Student: The target is EcfA1, the ATP-binding protein of a bacterial energy-coupling factor transporter: MLFQNPDNQIVSATVEREIAFGLENLGVEYEEMHRRVEHMLRRFQLLPFRHKSPHYLSGGEKQRLALASVLAMEPDHLILDEPTSLLDPAGRREMVRLFREWHDQPATPLRTTVLITQFPEEALLADRLLILQRGRTAMDGPPEALLRRTEELAGLGLDSPVRFKLQRLLGPLNSAR

The starting binder is a 67-residue miniprotein: SMSEEEKRQKEIDEIVEKIYKLLKDPDFDVEELAELVLEYLSAKGIDIKKVKAVALIFDLGKRKKNN

Predicted structure:
């Protein structure tokens, strides 16, 4: 399942019908479809908007709706192509957190998700981080280990989570005691 | 004959299908995934020499051998 820019994918008259759209196409039974739609509305903080047109949503609300619509279909394998590009840093963290919580729910079979992003801070909730530069894998490893290399990331033109930047700046001062 | 946009979309769809097939193997080759992601980005018209892409892997079951 491939997720891309939501403005080209949202087609339904209401928020709840947008979530139901893929489930109807898969032929999901009505009671199960209702259950999944209700679950996604609650989890993605869309319940207040359930009967509203998606066109009145903010860009961030539209991205949450588009992600909820894809995840309602319970894909085994998912490619998320820049799914947070319209969000500020706090919105990006929240959306990746919501996705991780969905991903960690009990599932059979195995799930693998590939998140393509230019915001490496989104890696904090993932199991493995690949940094691709100049047509090659520049770094590969556990996200916290790679993200602590703040100067190396900056040399690649990538930012690091604020807490790792602060730990680097404050470490020498603390140890001076 | 197909338009340029239809040709590009067909190429993208083929690469996405290759990625999807790769991910079904619980022991998939991560370097092959990286190559397919780069092909995907190139097919989208992104200059891969400028790409600073981050690919995150969420995997509940494949860690048994890598733990």
């Amino acid at each position: 399942m491939l997720f891309q820019n939501p403005d080209n994918q949202i087609v339904s008259a209401t928020v709840e019908r947008e979530i139901a759209f893929g489930l109807e196409n898969l032929g999901v039974e009505y009671e199960e479809m209702h259950r999944r739609v209700e679950h996604m509305l609650r989890r993605f903080q869309l319940l207040p908007f359930r009967h509203k047109s998606p066109h009145y949503l903010s860009g961030g609300e539209k991205q949450r709706l588009a992600l909820a619509s894809v995840l309602a279909m319970e894909p085994d394998h998912l490619i998320l192509d820049e799914p947070t590009s319209l969000l500020d840093p706090a919105g990006r963290r929240e959306m990746v957190r919501l996705f991780r919580e969905w991903h960690d729910q009990p599932a059979t079979p195995l799930r693998t998700t590939v998140l393509i992003t230019q915001f490496p801070e989104e890696a904090l909730l993932a199991d493995r981080l690949l940094i691709l530069q100049r047509g090659r894998t520049a770094m590969d490893g556990p996200p916290e280990a790679l993200l602590r290399r703040t100067e190396e990331l900056a040399g690649l033109g990538l930012d690091s989570p604020v807490r790792f930047k602060l730990q680097r700046l404050l470490g020498p001062l603390n140890s001076a005691r | 004959s197909m338009s340029e946009e239809e040709k590009r979309q067909k190429e993208i769809d083929e690469i996405v299908e290759k990625i999807y097939k790769l991910l079904k193997d619980p022991d998939f080759d991560v370097e092959e995934l990286a190559e397919l992601v780069l092909e995907y980005l190139s097919a989208k018209g992104i200059d891969i020499k400028k790409v600073k892409a981050v690919a995150l892997i969420f995997d509940l079951g494949k860690r048994k051998k890598n733990n």

Where does it sit?

Tutor: Every structure and binding outcome here is computed, and none is measured. The binder's two helices cover a largely nonpolar face that includes target L2, I79, V114, I116, L130 and L132. Its strand, residues 52 to 57, runs between two target strands, making backbone hydrogen bonds to L115 and T117 on one side and to D127, R128, L130 and L132 on the other.

Student: Do V37A and R63L together weaken or strengthen binding to the target?

Tutor: They weaken it greatly in the prediction, leaving no reliable bound arrangement. Binder V37, in the second helix, rests against target I116 and L132, while R63, in the tail, forms a salt bridge with target D127. Alanine offers less nonpolar surface and leucine has no charge, so either could be responsible. The starting design remains the incumbent, our best so far.

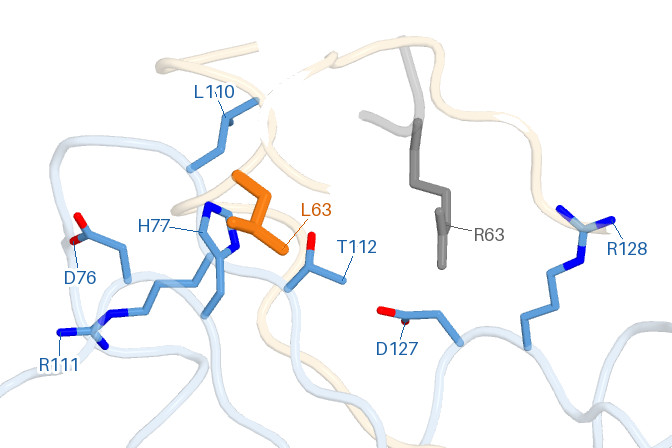
R63L, with the variant laid onto the earlier pose near target L110, R111 and D127, shows the old side chain in gray, the new in orange and target residues in blue. Each close-up shows one of several predicted models, with close polar atoms joined by dashes; some don't hold up in repeat predictions, and the text doesn't count them.

Student: Does the variant with Y40F and K49R weaken or strengthen the association?

Tutor: It is predicted to weaken it severely, again without a dependable pose. Binder Y40, in the second helix, lies against target L2 and I116 and hydrogen-bonds to Q4 and D81. Phenylalanine keeps the ring but lacks the hydroxyl. Binder K49 only grazes target R134, and arginine keeps its charge, so the hydroxyl is the likelier suspect, though this pair cannot settle it.

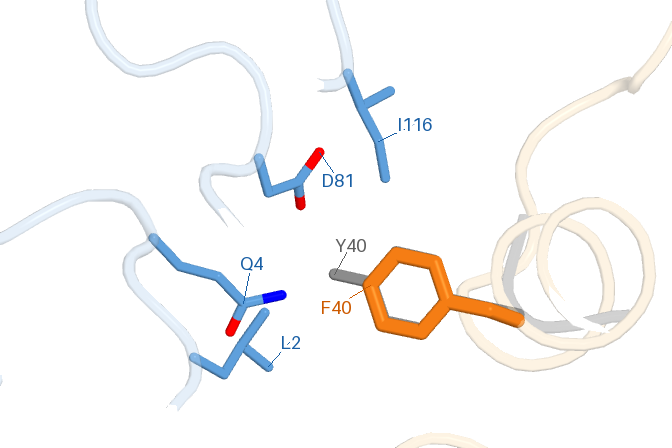
Y40F is shown beside target L2, Q4, D81 and I116.

Student: Were the binder to carry A53L, how would it fare against the incumbent?

Tutor: Likely better, and it becomes the new incumbent. Binder A53 makes only a backbone bond to target L132. L53 bonds to target T117 instead and settles among P120, I131 and L158. The strand's register, meaning which residues pair across strands, moves by one: binder V54 now pairs with target L130, A55 with L115, and L56 with D127 and R128. Leucine probably favors this alignment by filling a nonpolar pocket.

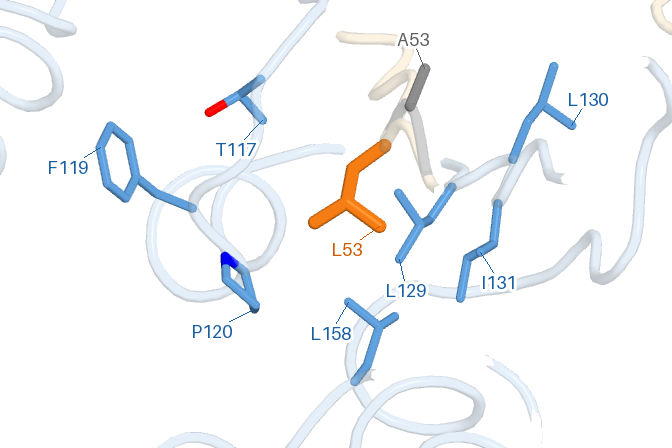
A53L is shown among target T117, P120, I131 and L158.

Student: True or false: E31Q would boost affinity.

Tutor: False; predicted affinity stays about level. Binder E31, in the second helix, just brushes target T137, and glutamine forms a hydrogen bond to it. Such a bond may merely replace one with water. The incumbent keeps E31.

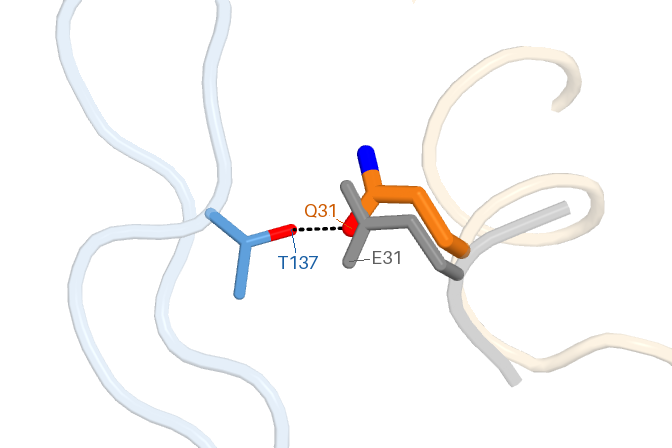
E31Q is shown next to target T137.

Student: What's the verdict on A55Q?

Tutor: Unfavorable, with much weaker predicted binding. Binder A55 points from the strand toward target L115 and A123. Glutamine keeps the backbone pairing, reaches target T117 and E122, and hydrogen-bonds to the backbone of A123. Despite those additions, a long polar side chain seems a poor fit for this snug, mostly nonpolar spot.

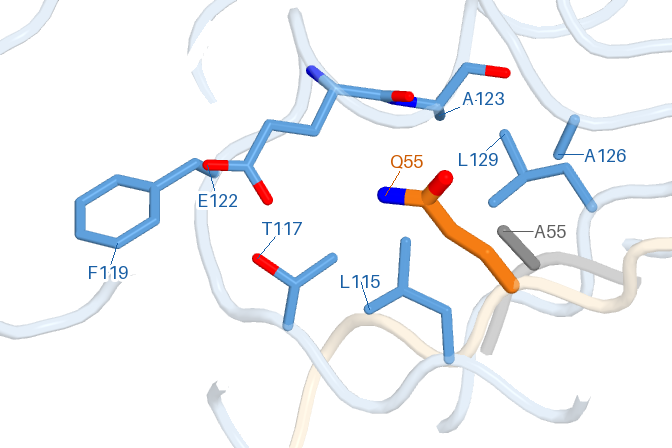
A55Q is shown with target L115, T117, E122 and A123.

Student: Could K49H give the binder a tighter hold?

Tutor: No, the modelled hold stays similar. Binder K49, in the loop before the strand, meets target R134 backbone to backbone. Histidine keeps that bond and adds some side-chain contact, which apparently matters little. K49 stays.

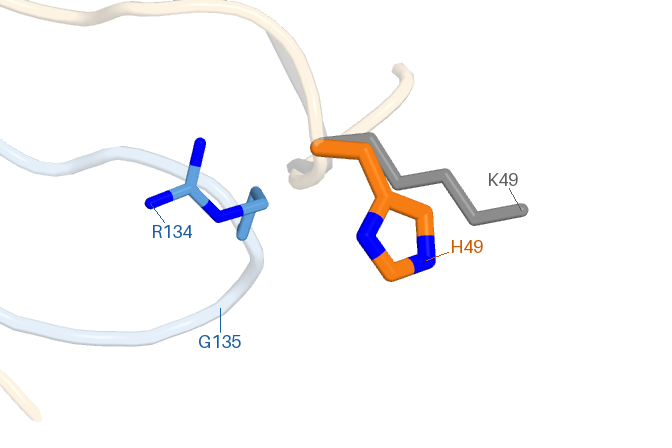
K49H is shown beside target R134 and G135.

Student: Does F28R weaken or strengthen binding?

Tutor: It weakens predicted binding. Binder F28, in the loop between the helices, leans on target T112, whereas arginine hardly reaches it. Binder K24 picks up contact with target H77, but a flexible charged chain seems a poor replacement for the ring's flat nonpolar surface.

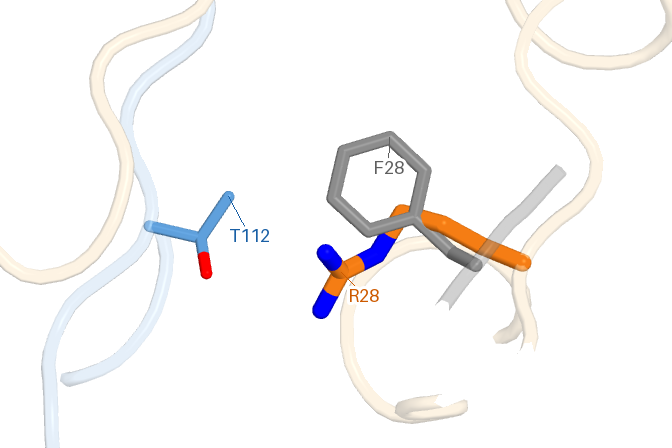
F28R is shown near target T112.

Student: What does L53G do to the association?

Tutor: It weakens it sharply in the model. Glycine has no side chain for the pocket at target P120, I131 and L158. The pose shifts, and binder residue 53 pairs with target L132, as it does in the starting design. This supports the idea that leucine holds the register.

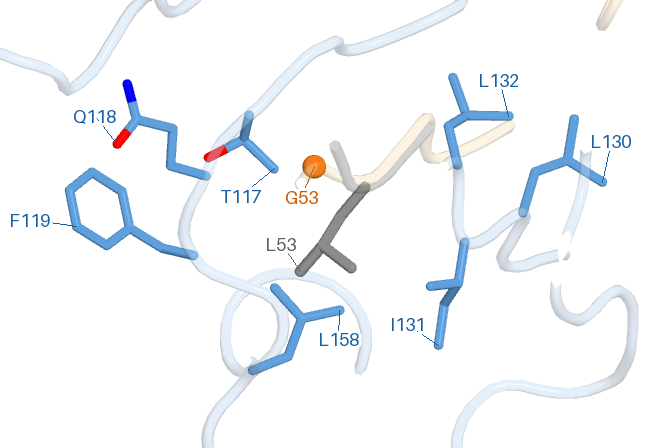
L53G is shown with target T117, I131, L132 and L158.

Student: How would a binder carrying L56E fare?

Tutor: Likely far worse than the incumbent. Binder L56 lies against target V114 and R128. Glutamate might seem a natural partner for that arginine, but the strand slips back to its starting register, and E56 ends up by target L115 and A123, near the like-charged E122. Lost nonpolar packing and charge repulsion may both contribute.

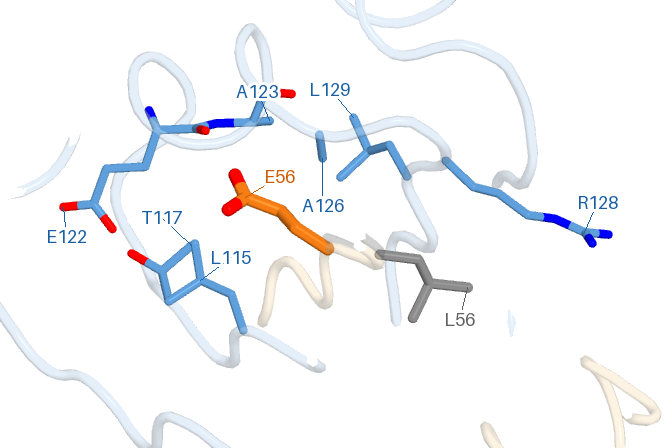
L56E is shown with target L115, E122, A123 and R128.

Student: True or false: E31D with L53Y would raise affinity.

Tutor: False; computed affinity falls steeply. Binder D31 sits near target D140, another negative charge. Y53 keeps the backbone bond to target T117, spreads onto Q118, F119, A123 and L129, and hydrogen-bonds to the backbone of D159. Meanwhile binder I48 and K49 lose their backbone bonds to target R134. Tyrosine may be too bulky, but its effect cannot be separated from the possible repulsion.

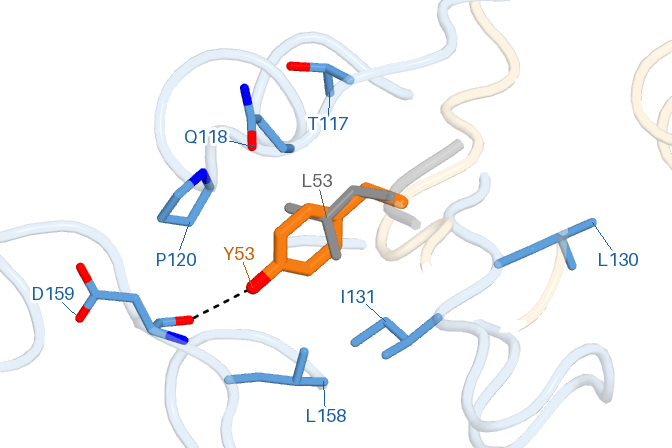
L53Y is shown among target T117, Q118, P120, I131 and D159.

Student: And the verdict on L53S with V54Y?

Tutor: Unfavorable, with weaker binding expected. Binder S53 gives up the pocket and pairs with target L132 as the pose shifts. Position 54, where valine covers target L130 and L132, switches sides: Y54 pairs with target T117 and contacts Q118, L129 and I131. The tyrosine thus takes over part of leucine's place, without matching the incumbent.

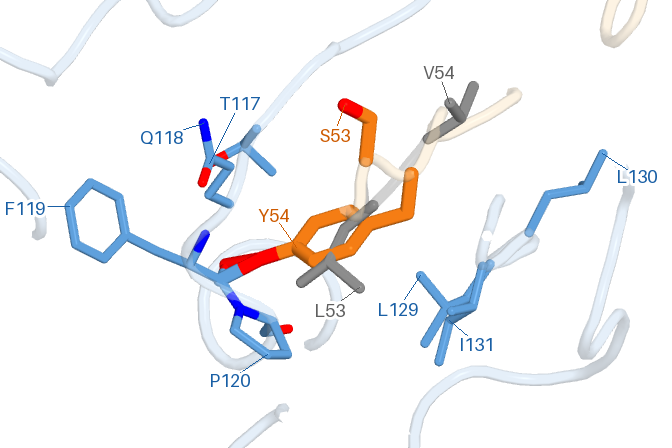
V54Y and L53S are shown with target T117, Q118, L129 and I131.

Student: Could R63S tighten the hold?

Tutor: No, the predicted hold is much the same. In the incumbent, binder R63 only skims target L110, and serine makes no lasting contact. R63 stays, though it looks dispensable here. That does not clear the earlier R63L, which is made in a design where R63 has a salt bridge.

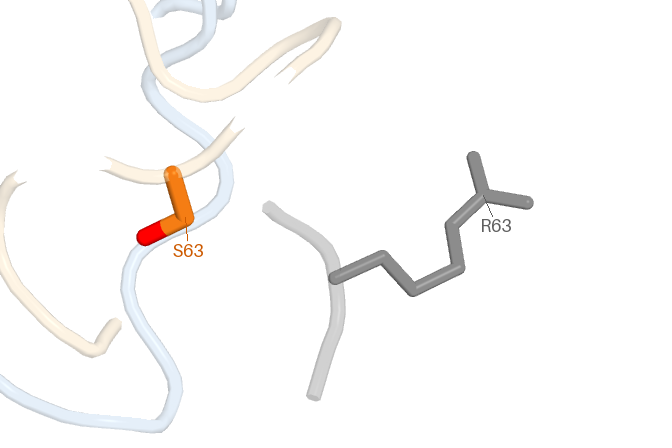
R63S is shown with the old binder laid onto the new pose and no target residue close enough to draw.

Student: Does L53S alone weaken or strengthen binding?

Tutor: It weakens it greatly, by prediction. Like glycine, serine loses the packing against target P120, I131 and L158 and moves its backbone bond from T117 to L132. The loss is milder when V54Y accompanies it, which suggests that the tyrosine partly compensates by occupying the vacated space.

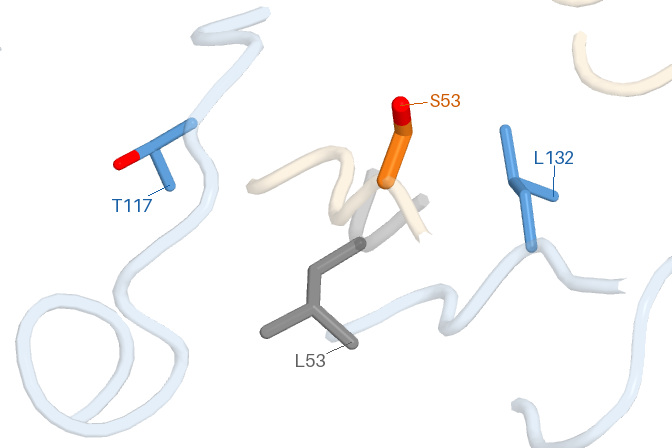
L53S is shown near target T117 and L132, with the old binder laid onto the new pose.

Student: Does the variant with I48P and D59P weaken or strengthen the association?

Tutor: It is predicted to strengthen it, and both join L53 in the incumbent. They lie in the binder loops flanking the strand. P48 keeps the backbone bond to target R134 but loses isoleucine's contacts with G135. P59 still lies against target L110 and R111, without aspartate's salt bridge and backbone bond to R111. Elsewhere, binder V37 regains target L132 and V16 regains L2. The contacts don't clearly explain the gain. Proline may stiffen the loops in a suitable shape, but neither substitution can be credited alone.

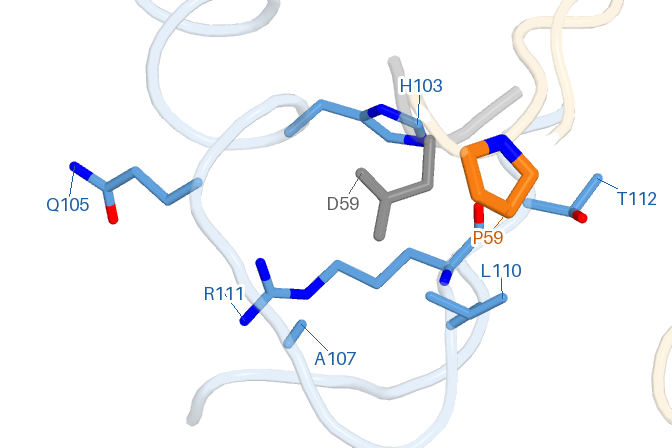
D59P is shown with target H103, L110, R111 and T112.

Student: Were the binder to carry L38Q and K52Y, how would it fare?

Tutor: Likely worse than the incumbent. Binder Q38, in the second helix, touches target L132, G135 and R136 as leucine does, but brings a polar group to that patch. At the start of the strand, Y52 keeps the backbone bond to target L132 and trades lysine's salt bridge with E82 for contact with I116 and Q118. Binder V37 also loses target L132. Either substitution could account for the decline.

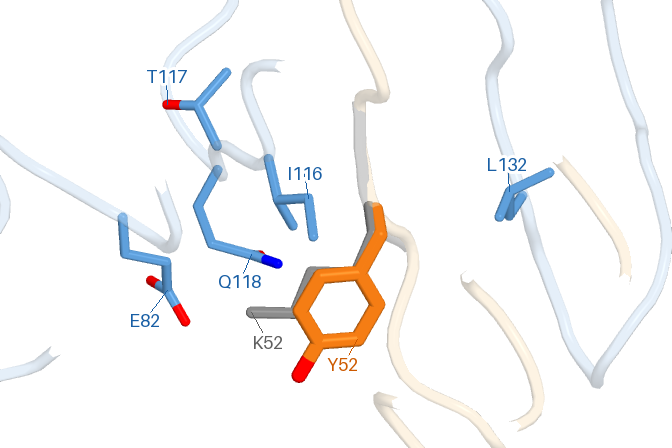
K52Y is shown with target E82, I116, Q118 and L132.

Student: Which design comes out best overall?

Tutor: The one carrying I48P, A53L and D59P, predicted to bind far better than the start, with a confidently modelled interface: SMSEEEKRQKEIDEIVEKIYKLLKDPDFDVEELAELVLEYLSAKGIDPKKVKLVALIFPLGKRKKNN

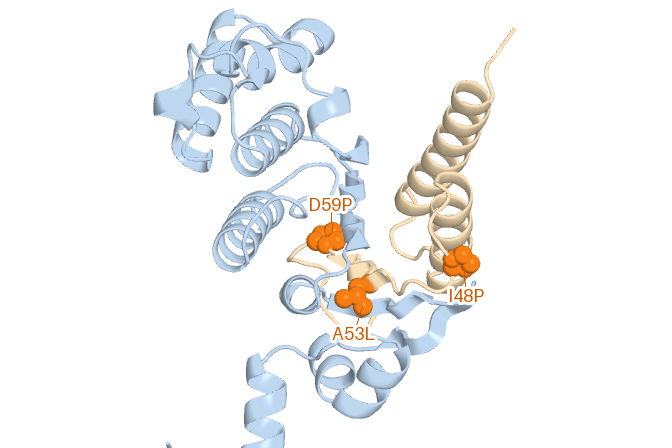
The final complex shows the target in pale blue, the binder in pale orange and the side chains that differ from the start as orange spheres.

Student: So what does this target want from a binder?

Tutor: The predictions favor a strand that pairs with target backbone on both sides, in a register set by its side chains. That means leucine at binder 53 for the pocket at target P120, I131 and L158, small alanine at 55 against target L115, and nonpolar leucine at 56 against target V114. In the best design, binder V54 covers target L130 and L132, and I57 sits against target F99, R100 and H103. Prolines at binder 48 and 59 are favored as a pair.

Outside the strand, the predictions favor binder F28 against target T112. Nonpolar V37 and L38, Y40 bonding to target Q4 and D81, and K52 pairing with target E82 also look worth keeping, though each is changed only alongside another substitution. Binder positions 31, 49 and 63 tolerate glutamine, histidine and serine, respectively, without gain.

They disfavor glycine or serine at binder 53, glutamine at 55, glutamate at 56, arginine at 28, and tyrosine at 53 combined with aspartate at 31. On this target, a side chain that fits its pocket appears to matter more than an extra hydrogen bond.